# Antibody substitutions against UPF0319 protein AKJ31_11590

Target, UPF0319 protein AKJ31_11590 from Vibrio hepatarius: MNMKISSLALATLCLSGNALAQVTVAVPDTIEVLVANGETPKLEGSLFDAHKSLVLPDGENQILFRYKPYFSQGNDRIIVESQAVLAKFDASETKLEFQLPEYRNEKQARQKLDKEQWRLLDDKGATVKLKQDLLLKDGMQVGRNYKQEVLEYNRRGGVASVYEPTSQAMRNAAATQGDTTPEEMLHFWYEKADKATKERFKQFVLESK

Starting antibody Fv, numbered sequentially along each chain: VH: QVQLQESGPGLVAPSQSLSITCTVSGFSLTGFLVNWVRQPPGKGLEWLGMITYTGRKVYNSALKSRLSISKDNSKSQVFLKMNSLHTDDTARYYCARVTLPNRFYWGQGTTVTVSS VL: DIVLTQSPASLSASVGETVTITCRASGNVDDLLAWYQQKQGKSPQLLVYYASNLEDGVPSRFSGSGSGTQYSLKINSLQPDDFGSYYCQHSYVGYTFGGGTKLEIK

A model of the two together, with the target as the first chain:
């Protein structure tokens, strides 16, 4: 059963009896969420809602998204897309919403979009502290595997990485039958370890049979 | 063009309620934050509160018990209500759209005088 | 709420002088602090954002500095057009203004 955890997770996402035991993010139509905590995001809401909701657990979260402001030009609608933005933040029992930069026209957006700041606001109107980075890829943009790119980003330890790449990898490992997850965990922790710990681990490996 | 126009009662008696309507054009209330700010004669700016594009309301805590902000997206209107008026509430009242990094697009403002 | 205390409340200076206005926050505002100028009968205009960045079109004789709870606006070589009122404002929670500083010609 290759989808046990995914199927169970969908079933268990139904209905907490507790108000705000989790984090929600209001997602406007100008934001495309690409990855949430290493998985395909599930947005709640109808097609006709002004915004949809992304449901996240309390604590540390990581999302990948694009900002896509649009502009009217005669009968046409012109969309300018940002690079994929990776953001890491902590939040608990709150509803978040974006505050996004605006642009007078398409030209201004093309010049400034990837350079300007944006914010998340909590239900008290306070700015959420976050780390962010751009997830860049040269060449063809169609067919990008954003989940894999985020996983590789986390292995590098970039500023917006989740230091437990295994939290996503552990969930995925329960769904997969390959050996790549244990090796990924070993590589990640070895690279994060200090010199003394690396030397002790090397001795462990050499003494293992 | 972005425009905001406040419409208020002008003169109000103490202990009564103030209602001001901000009518906006050139932008959609489903995409932007709108703030209320007042300035008493000869005094400084005082932020009253805001309504976000999702309808979340955040108030100056010193005034929160007397304030109510709401909007009607389809009419492009934002509303400010303040209860239990005192003469110290005499001020010019502004609505403003706010964009990053803190650019205020101010309405013309409307003067409210609280007096017997 | 995080309260902003500006000092001085008023200041007299001559053209060509350098002045500094301070703003103290009752809590850390994480450099989400702006400075505005308001001339008599006009709407406030943004001068500095995120503590130290000049808004486009603002003369370089204006500068902002500070971090955490303590911030300053410095105006070098005052010009006649610089007289008016100045406000700090944080956007960490809401959009709270300081009490203002009137800068008057001596």

All structures and binding outcomes here are computed predictions, not measurements.

## The CDR3 loops and CDR-H2

Round 1. Heavy-chain Leu100 rests against target Gln99, Leu100, Pro101 and Trp118, while light-chain Tyr95 hydrogen-bonds to target Gln99 and Arg119. Does heavy-chain p.Leu100Phe + light-chain p.Tyr95Lys hurt binding?

Prediction: Yes, binding suffers badly, and the starting sequence remains the working design. No reliable complex emerges. Phenylalanine may be too bulky, or lysine repelled by target Arg119.

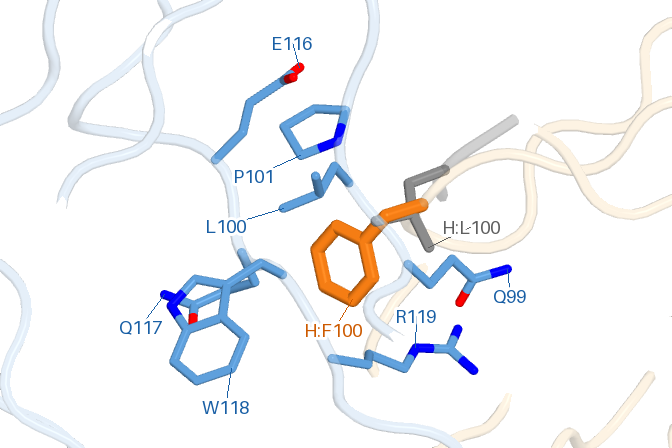
Heavy-chain p.Leu100Phe is shown with the old side chain gray, the new one orange, and target residues including Gln99, Pro101 and Trp118 blue. Each close-up shows one of several predicted models, with close polar atoms joined by dashes; some don't hold up in repeat predictions, and the text doesn't count them.

Round 2. Heavy-chain Thr52 and Thr54 hydrogen-bond to target Glu97, and the light-chain Tyr92 backbone to target Thr127. Does heavy-chain p.Thr52Met + p.Thr54Ser + light-chain p.Tyr92His do anything to binding?

Prediction: Not really, it is neutral and is not kept. Heavy-chain Met52 contacts target Glu97, Leu121 and Asp123, heavy-chain Ser54 still bonds to Glu97, and light-chain His92 only grazes the target. Added packing may offset lost hydrogen bonds.

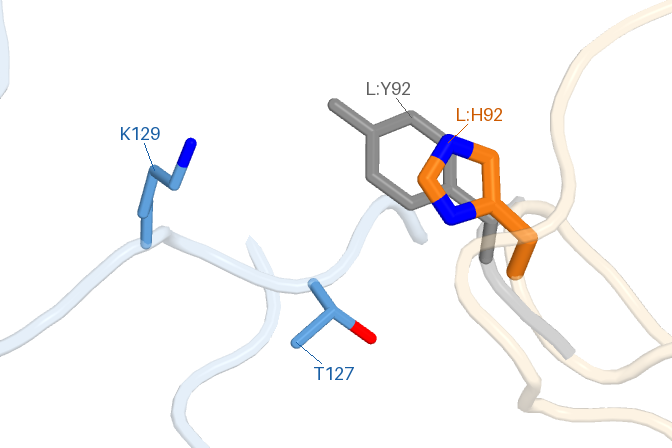
Light-chain p.Tyr92His is shown with target Thr127 and Lys129.

Round 3. Light-chain Val93 lies against target Ala126. What does p.Val93Ile mean for target engagement?

Prediction: Probably no change, so valine stays. Isoleucine meets the same alanine, suggesting that its extra carbon adds little.

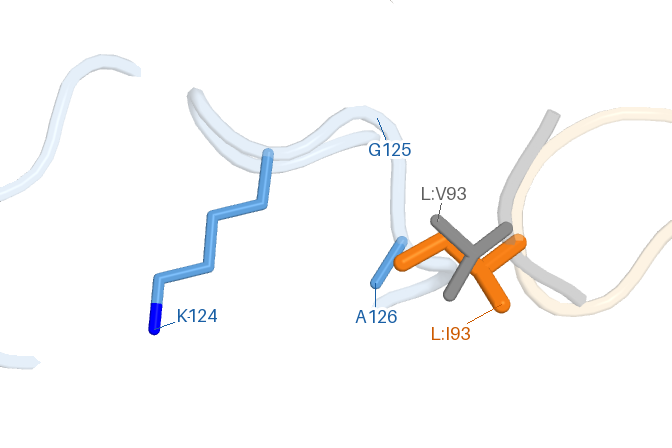
Light-chain p.Val93Ile is shown with target Lys124, Gly125 and Ala126.

Round 4. Light-chain Tyr92 holds target Thr127 through backbone hydrogen bonds. Should the p.Tyr92Glu variant bind worse than the working design?

Prediction: Yes, worse, and it is dropped. The backbone bonds survive, and light-chain Asp30 gains a salt bridge to target Lys129, so the contacts do not explain the loss.

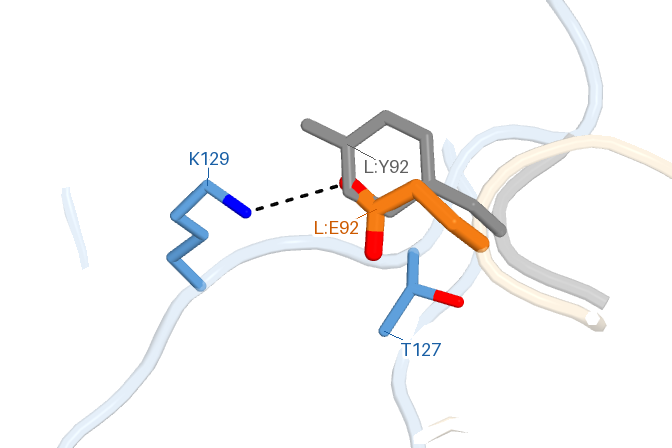
Light-chain p.Tyr92Glu is shown with target Thr127 and Lys129.

## Around target Glu102, Arg119 and Gly125

Round 5. Heavy-chain Tyr105 grazes target Glu102, light-chain Leu32 contacts target Thr127, and light-chain Tyr95 bonds to target Gln99 and Arg119. Is heavy-chain p.Tyr105Asp + light-chain p.Leu32Arg + p.Tyr95Ala an upgrade?

Prediction: No, it is a large downgrade and is discarded. The antibody has no dependable placement. Alanine cannot make the tyrosine's hydrogen bonds, a plausible cause, though either new charge could contribute.

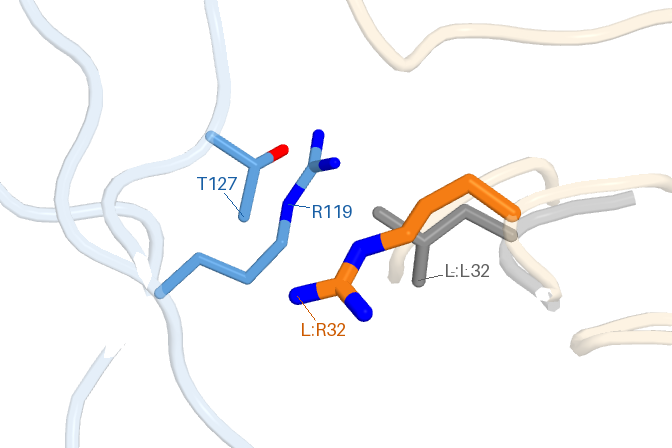
Light-chain p.Leu32Arg is laid onto the earlier design's pose, beside target Arg119 and Thr127.

Round 6. Heavy-chain Met50 and Val58 lightly brush target Gly125, and Val58 also brushes target Lys124. If the working design acquires p.Met50Asn + p.Val58Tyr, which way does binding move?

Prediction: Sharply downward, most likely, so the pair is rejected. There is no trustworthy complex to inspect, but the larger tyrosine may crowd this target loop.

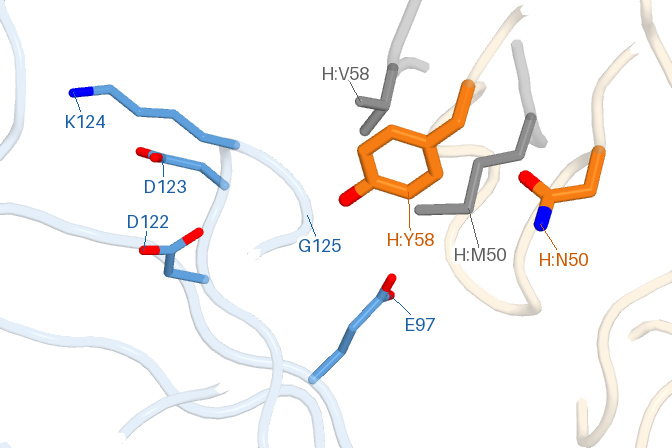
Heavy-chain p.Met50Asn + p.Val58Tyr is shown with target Glu97 and Asp122 through Gly125.

Round 7. Heavy-chain Phe32 and Thr99 touch target Glu102, while heavy-chain Val58 skims target Lys124 and Gly125. Would p.Phe32Lys + p.Val58Tyr + p.Thr99Arg hurt binding?

Prediction: Yes, severely, and none is kept. No convincing arrangement forms, although positive charges might seem suited to a glutamate. The tyrosine shared with round 6 is a suspect, but is not tested alone.

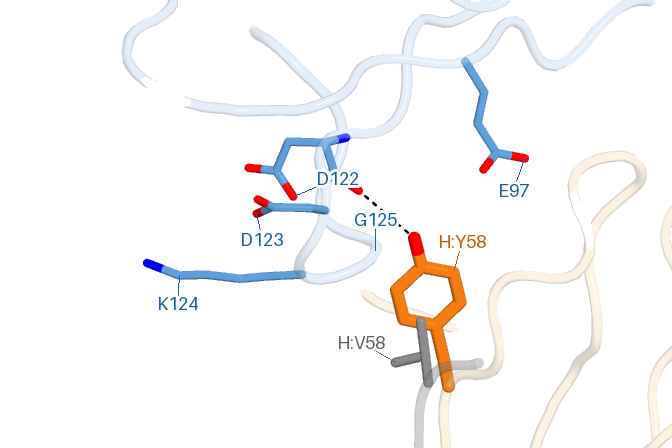
Heavy-chain p.Val58Tyr is shown with target Glu97 and Asp122 through Gly125.

Round 8. Heavy-chain Phe32 touches target Glu102, and the light-chain Ser91 backbone bonds to target Arg119. Does heavy-chain p.Phe32Arg + light-chain p.Ser91Glu affect binding at all?

Prediction: Not really, and the working design stands. Each new side chain forms a salt bridge with its target neighbour, but light-chain Tyr95 loses its bond to target Arg119. That loss, plus the cost of stripping water from charges, may cancel the gain.

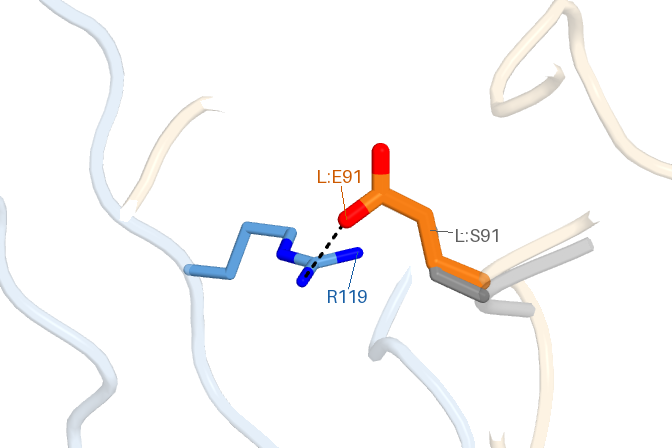
Light-chain p.Ser91Glu is shown with target Arg119.

## Around target Glu97 and Thr127

Round 9. Heavy-chain Thr54 touches target His51 and bonds to target Glu97, while heavy-chain Arg97 forms a salt bridge with target Glu102. What follows for engagement from p.Thr54Lys + p.Arg97Lys?

Prediction: Probably much weaker engagement, so both are dropped. The binding geometry is unresolved. One lysine may not fit the short threonine's space, and the other may reproduce arginine's salt bridge poorly.

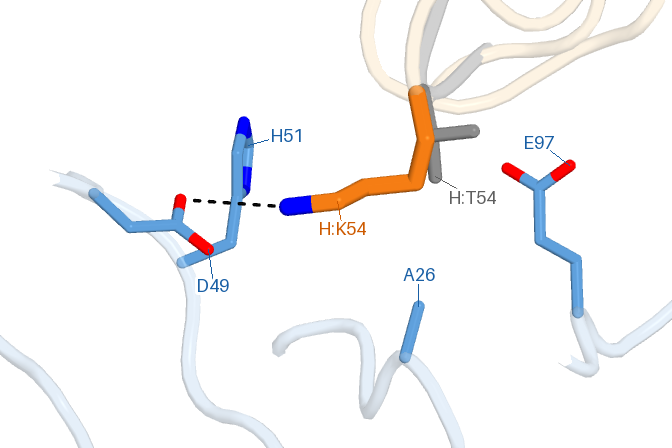
Heavy-chain p.Thr54Lys is shown with target Ala26, Asp49, His51 and Glu97.

Round 10. Heavy-chain Met50 skims target Gly125. Heavy-chain Arg56 makes a salt bridge with target Glu97 and bonds to the target backbone at Lys95 and Asp122. Should p.Met50Asn + p.Arg56Ile bind worse than the working design?

Prediction: No, it should bind better, and it becomes the working design. Heavy-chain Ile56 nestles against target Lys95, Glu97 and Asp123, while heavy-chain Asn50 makes no lasting contact. Nonpolar packing may outweigh the salt bridge, though neither substitution is isolated. Asparagine's acceptance here points further toward the tyrosine as round 6's problem.

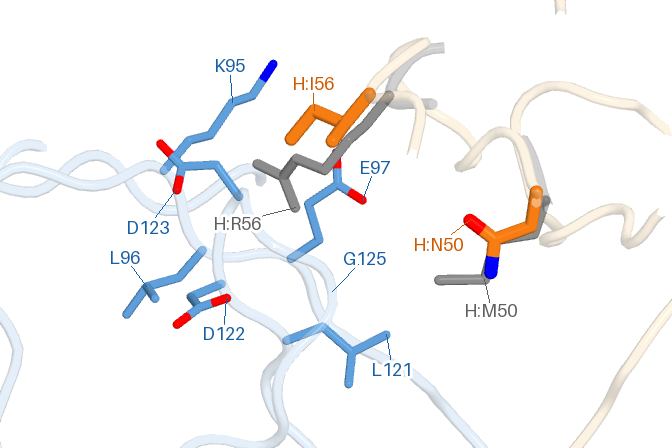
Heavy-chain p.Met50Asn + p.Arg56Ile is shown with target residues including Lys95, Glu97 and Asp123.

Round 11. Light-chain Leu32 now lies against target Arg119 and Thr127. Is p.Leu32Phe an upgrade?

Prediction: Yes, it is an upgrade and is carried forward. Phenylalanine touches the same two residues, and its flat ring may cover them better, particularly the arginine's planar charged group.

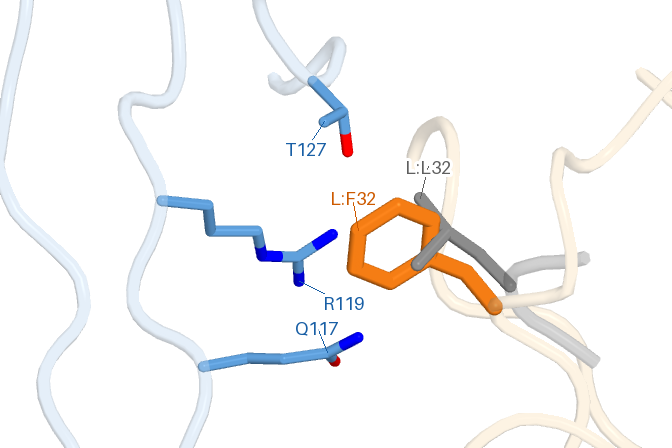
Light-chain p.Leu32Phe is shown with target Gln117, Arg119 and Thr127.

Round 12. Heavy-chain Thr52 bonds to target Glu97, heavy-chain Tyr53 contacts target Ala26, His51, Glu97 and Phe98, and heavy-chain Ile56 meets target Lys95, Glu97 and Asp123. Where does binding move with p.Thr52Ser + p.Tyr53Trp + p.Ile56Asn?

Prediction: Upward, most likely, and all three join the working design. Serine keeps the bond to target Glu97, and asparagine bonds to the target Asp123 backbone. Tryptophan retains a bond to the target Phe98 backbone and also reaches target Pro28, so its broader ring may supply part of the gain.

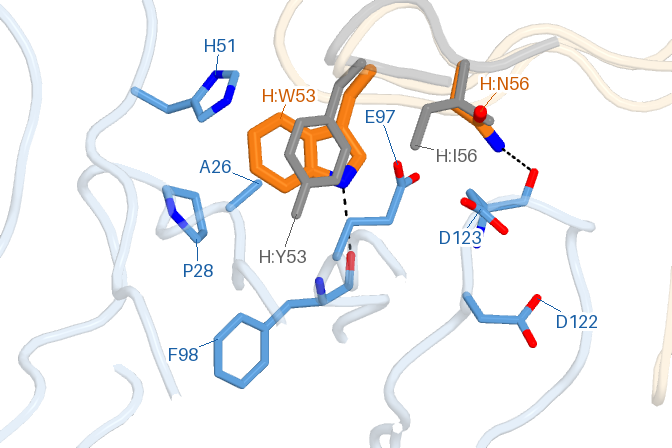
Heavy-chain p.Tyr53Trp + p.Ile56Asn is shown with target residues including Pro28, His51, Phe98 and Asp123.

## The aromatic residues of CDR-L3 and CDR-H2

Round 13. Light-chain Tyr92 now leans on target Thr127 as well as bonding to it. Does p.Tyr92Ile hurt binding?

Prediction: No, it is essentially neutral, and tyrosine stays. Isoleucine loses the packing but preserves the backbone bonds, suggesting that the ring is dispensable.

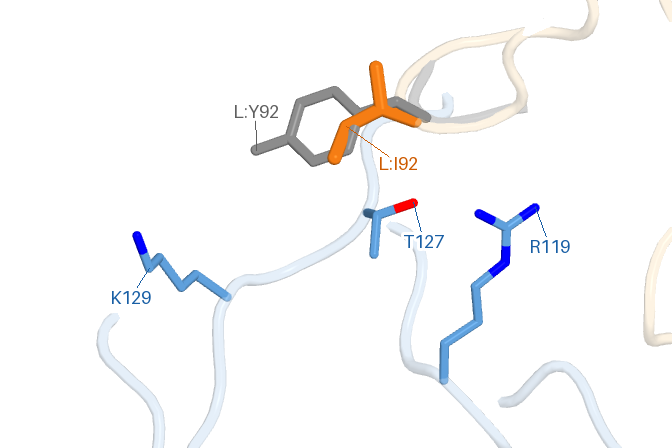
Light-chain p.Tyr92Ile is shown with target Arg119, Thr127 and Lys129.

Round 14. Heavy-chain Leu33 just reaches target Leu121, and light-chain Tyr95 bonds to target Gln99 and Arg119. Does heavy-chain p.Leu33Val + light-chain p.Tyr95Arg do anything to binding?

Prediction: Yes, it weakens it, and the pair is set aside. Valine finds no stable contact, while the new arginine loses both hydrogen bonds and sits near target Arg119. Lost bonds and charge repulsion are likely causes, though valine may contribute.

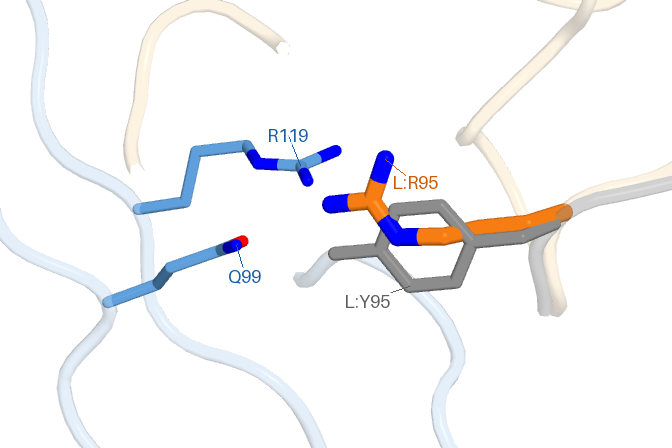
Light-chain p.Tyr95Arg is shown with target Gln99 and Arg119.

Round 15. Heavy-chain Trp53 covers target Ala26, Pro28, His51 and Glu97 and bonds to the target Phe98 backbone. What is the consequence of p.Trp53Tyr for engagement?

Prediction: Probably weaker engagement, so tryptophan stays. Tyrosine adds a bond to the target Ala26 backbone but misses Pro28, and heavy-chain Leu100 loses contact with target Pro101. This lone reversal supports tryptophan's part in round 12 and suggests that coverage matters more here than another hydrogen bond.

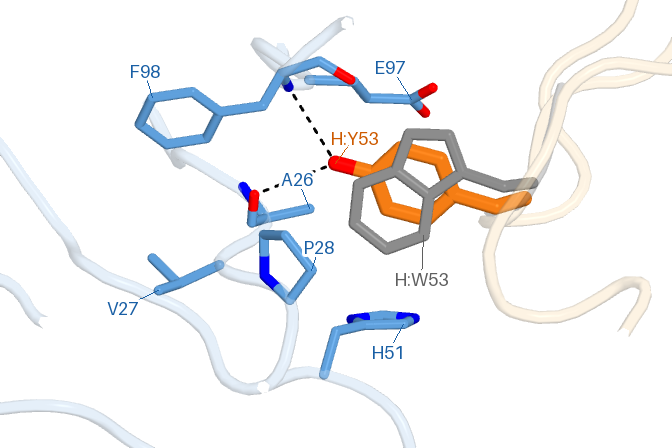
Heavy-chain p.Trp53Tyr is shown with target residues including Ala26, Pro28, His51 and Phe98.

## The whole interface

The best design comes from round 12 and is predicted to bind far better than the start. It carries heavy-chain p.Met50Asn + p.Thr52Ser + p.Tyr53Trp + p.Arg56Asn + light-chain p.Leu32Phe.

Final design: VH: QVQLQESGPGLVAPSQSLSITCTVSGFSLTGFLVNWVRQPPGKGLEWLGNISWTGNKVYNSALKSRLSISKDNSKSQVFLKMNSLHTDDTARYYCARVTLPNRFYWGQGTTVTVSS VL: DIVLTQSPASLSASVGETVTITCRASGNVDDFLAWYQQKQGKSPQLLVYYASNLEDGVPSRFSGSGSGTQYSLKINSLQPDDFGSYYCQHSYVGYTFGGGTKLEIK

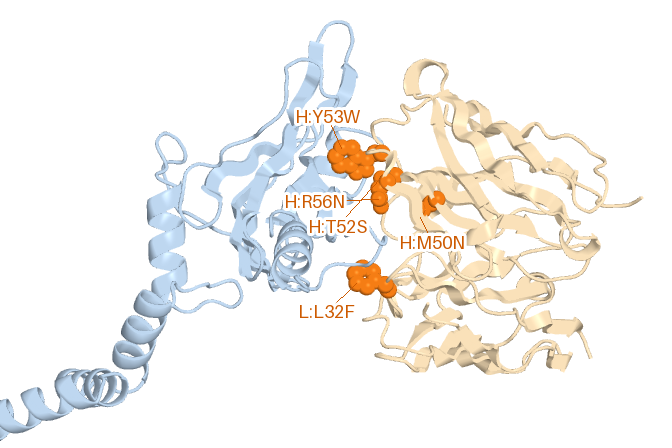
The final complex is shown with the target pale blue, the binder pale orange, and side chains that differ from the start as orange spheres.

The predictions most clearly favor larger aromatic surfaces at two positions: heavy-chain Trp53 against target Pro28 and His51, and light-chain Phe32 against target Arg119 and Thr127. Small hydroxyl side chains at heavy-chain 52 and 54 suit target Glu97, and an uncharged heavy-chain 56 suits the spot beside target Asp123, though that evidence comes from combined substitutions.

They also favor keeping light-chain Tyr95 for target Gln99 and Arg119, heavy-chain Arg97 for target Glu102, and heavy-chain Leu100 for target Pro101 and Trp118. Every variant replacing one of these fares worse, always alongside other changes. Glutamate at light-chain 92 is best avoided, as probably are tyrosine at heavy-chain 58 and lysine at heavy-chain 54. Extra salt bridges do not guarantee stronger predicted binding.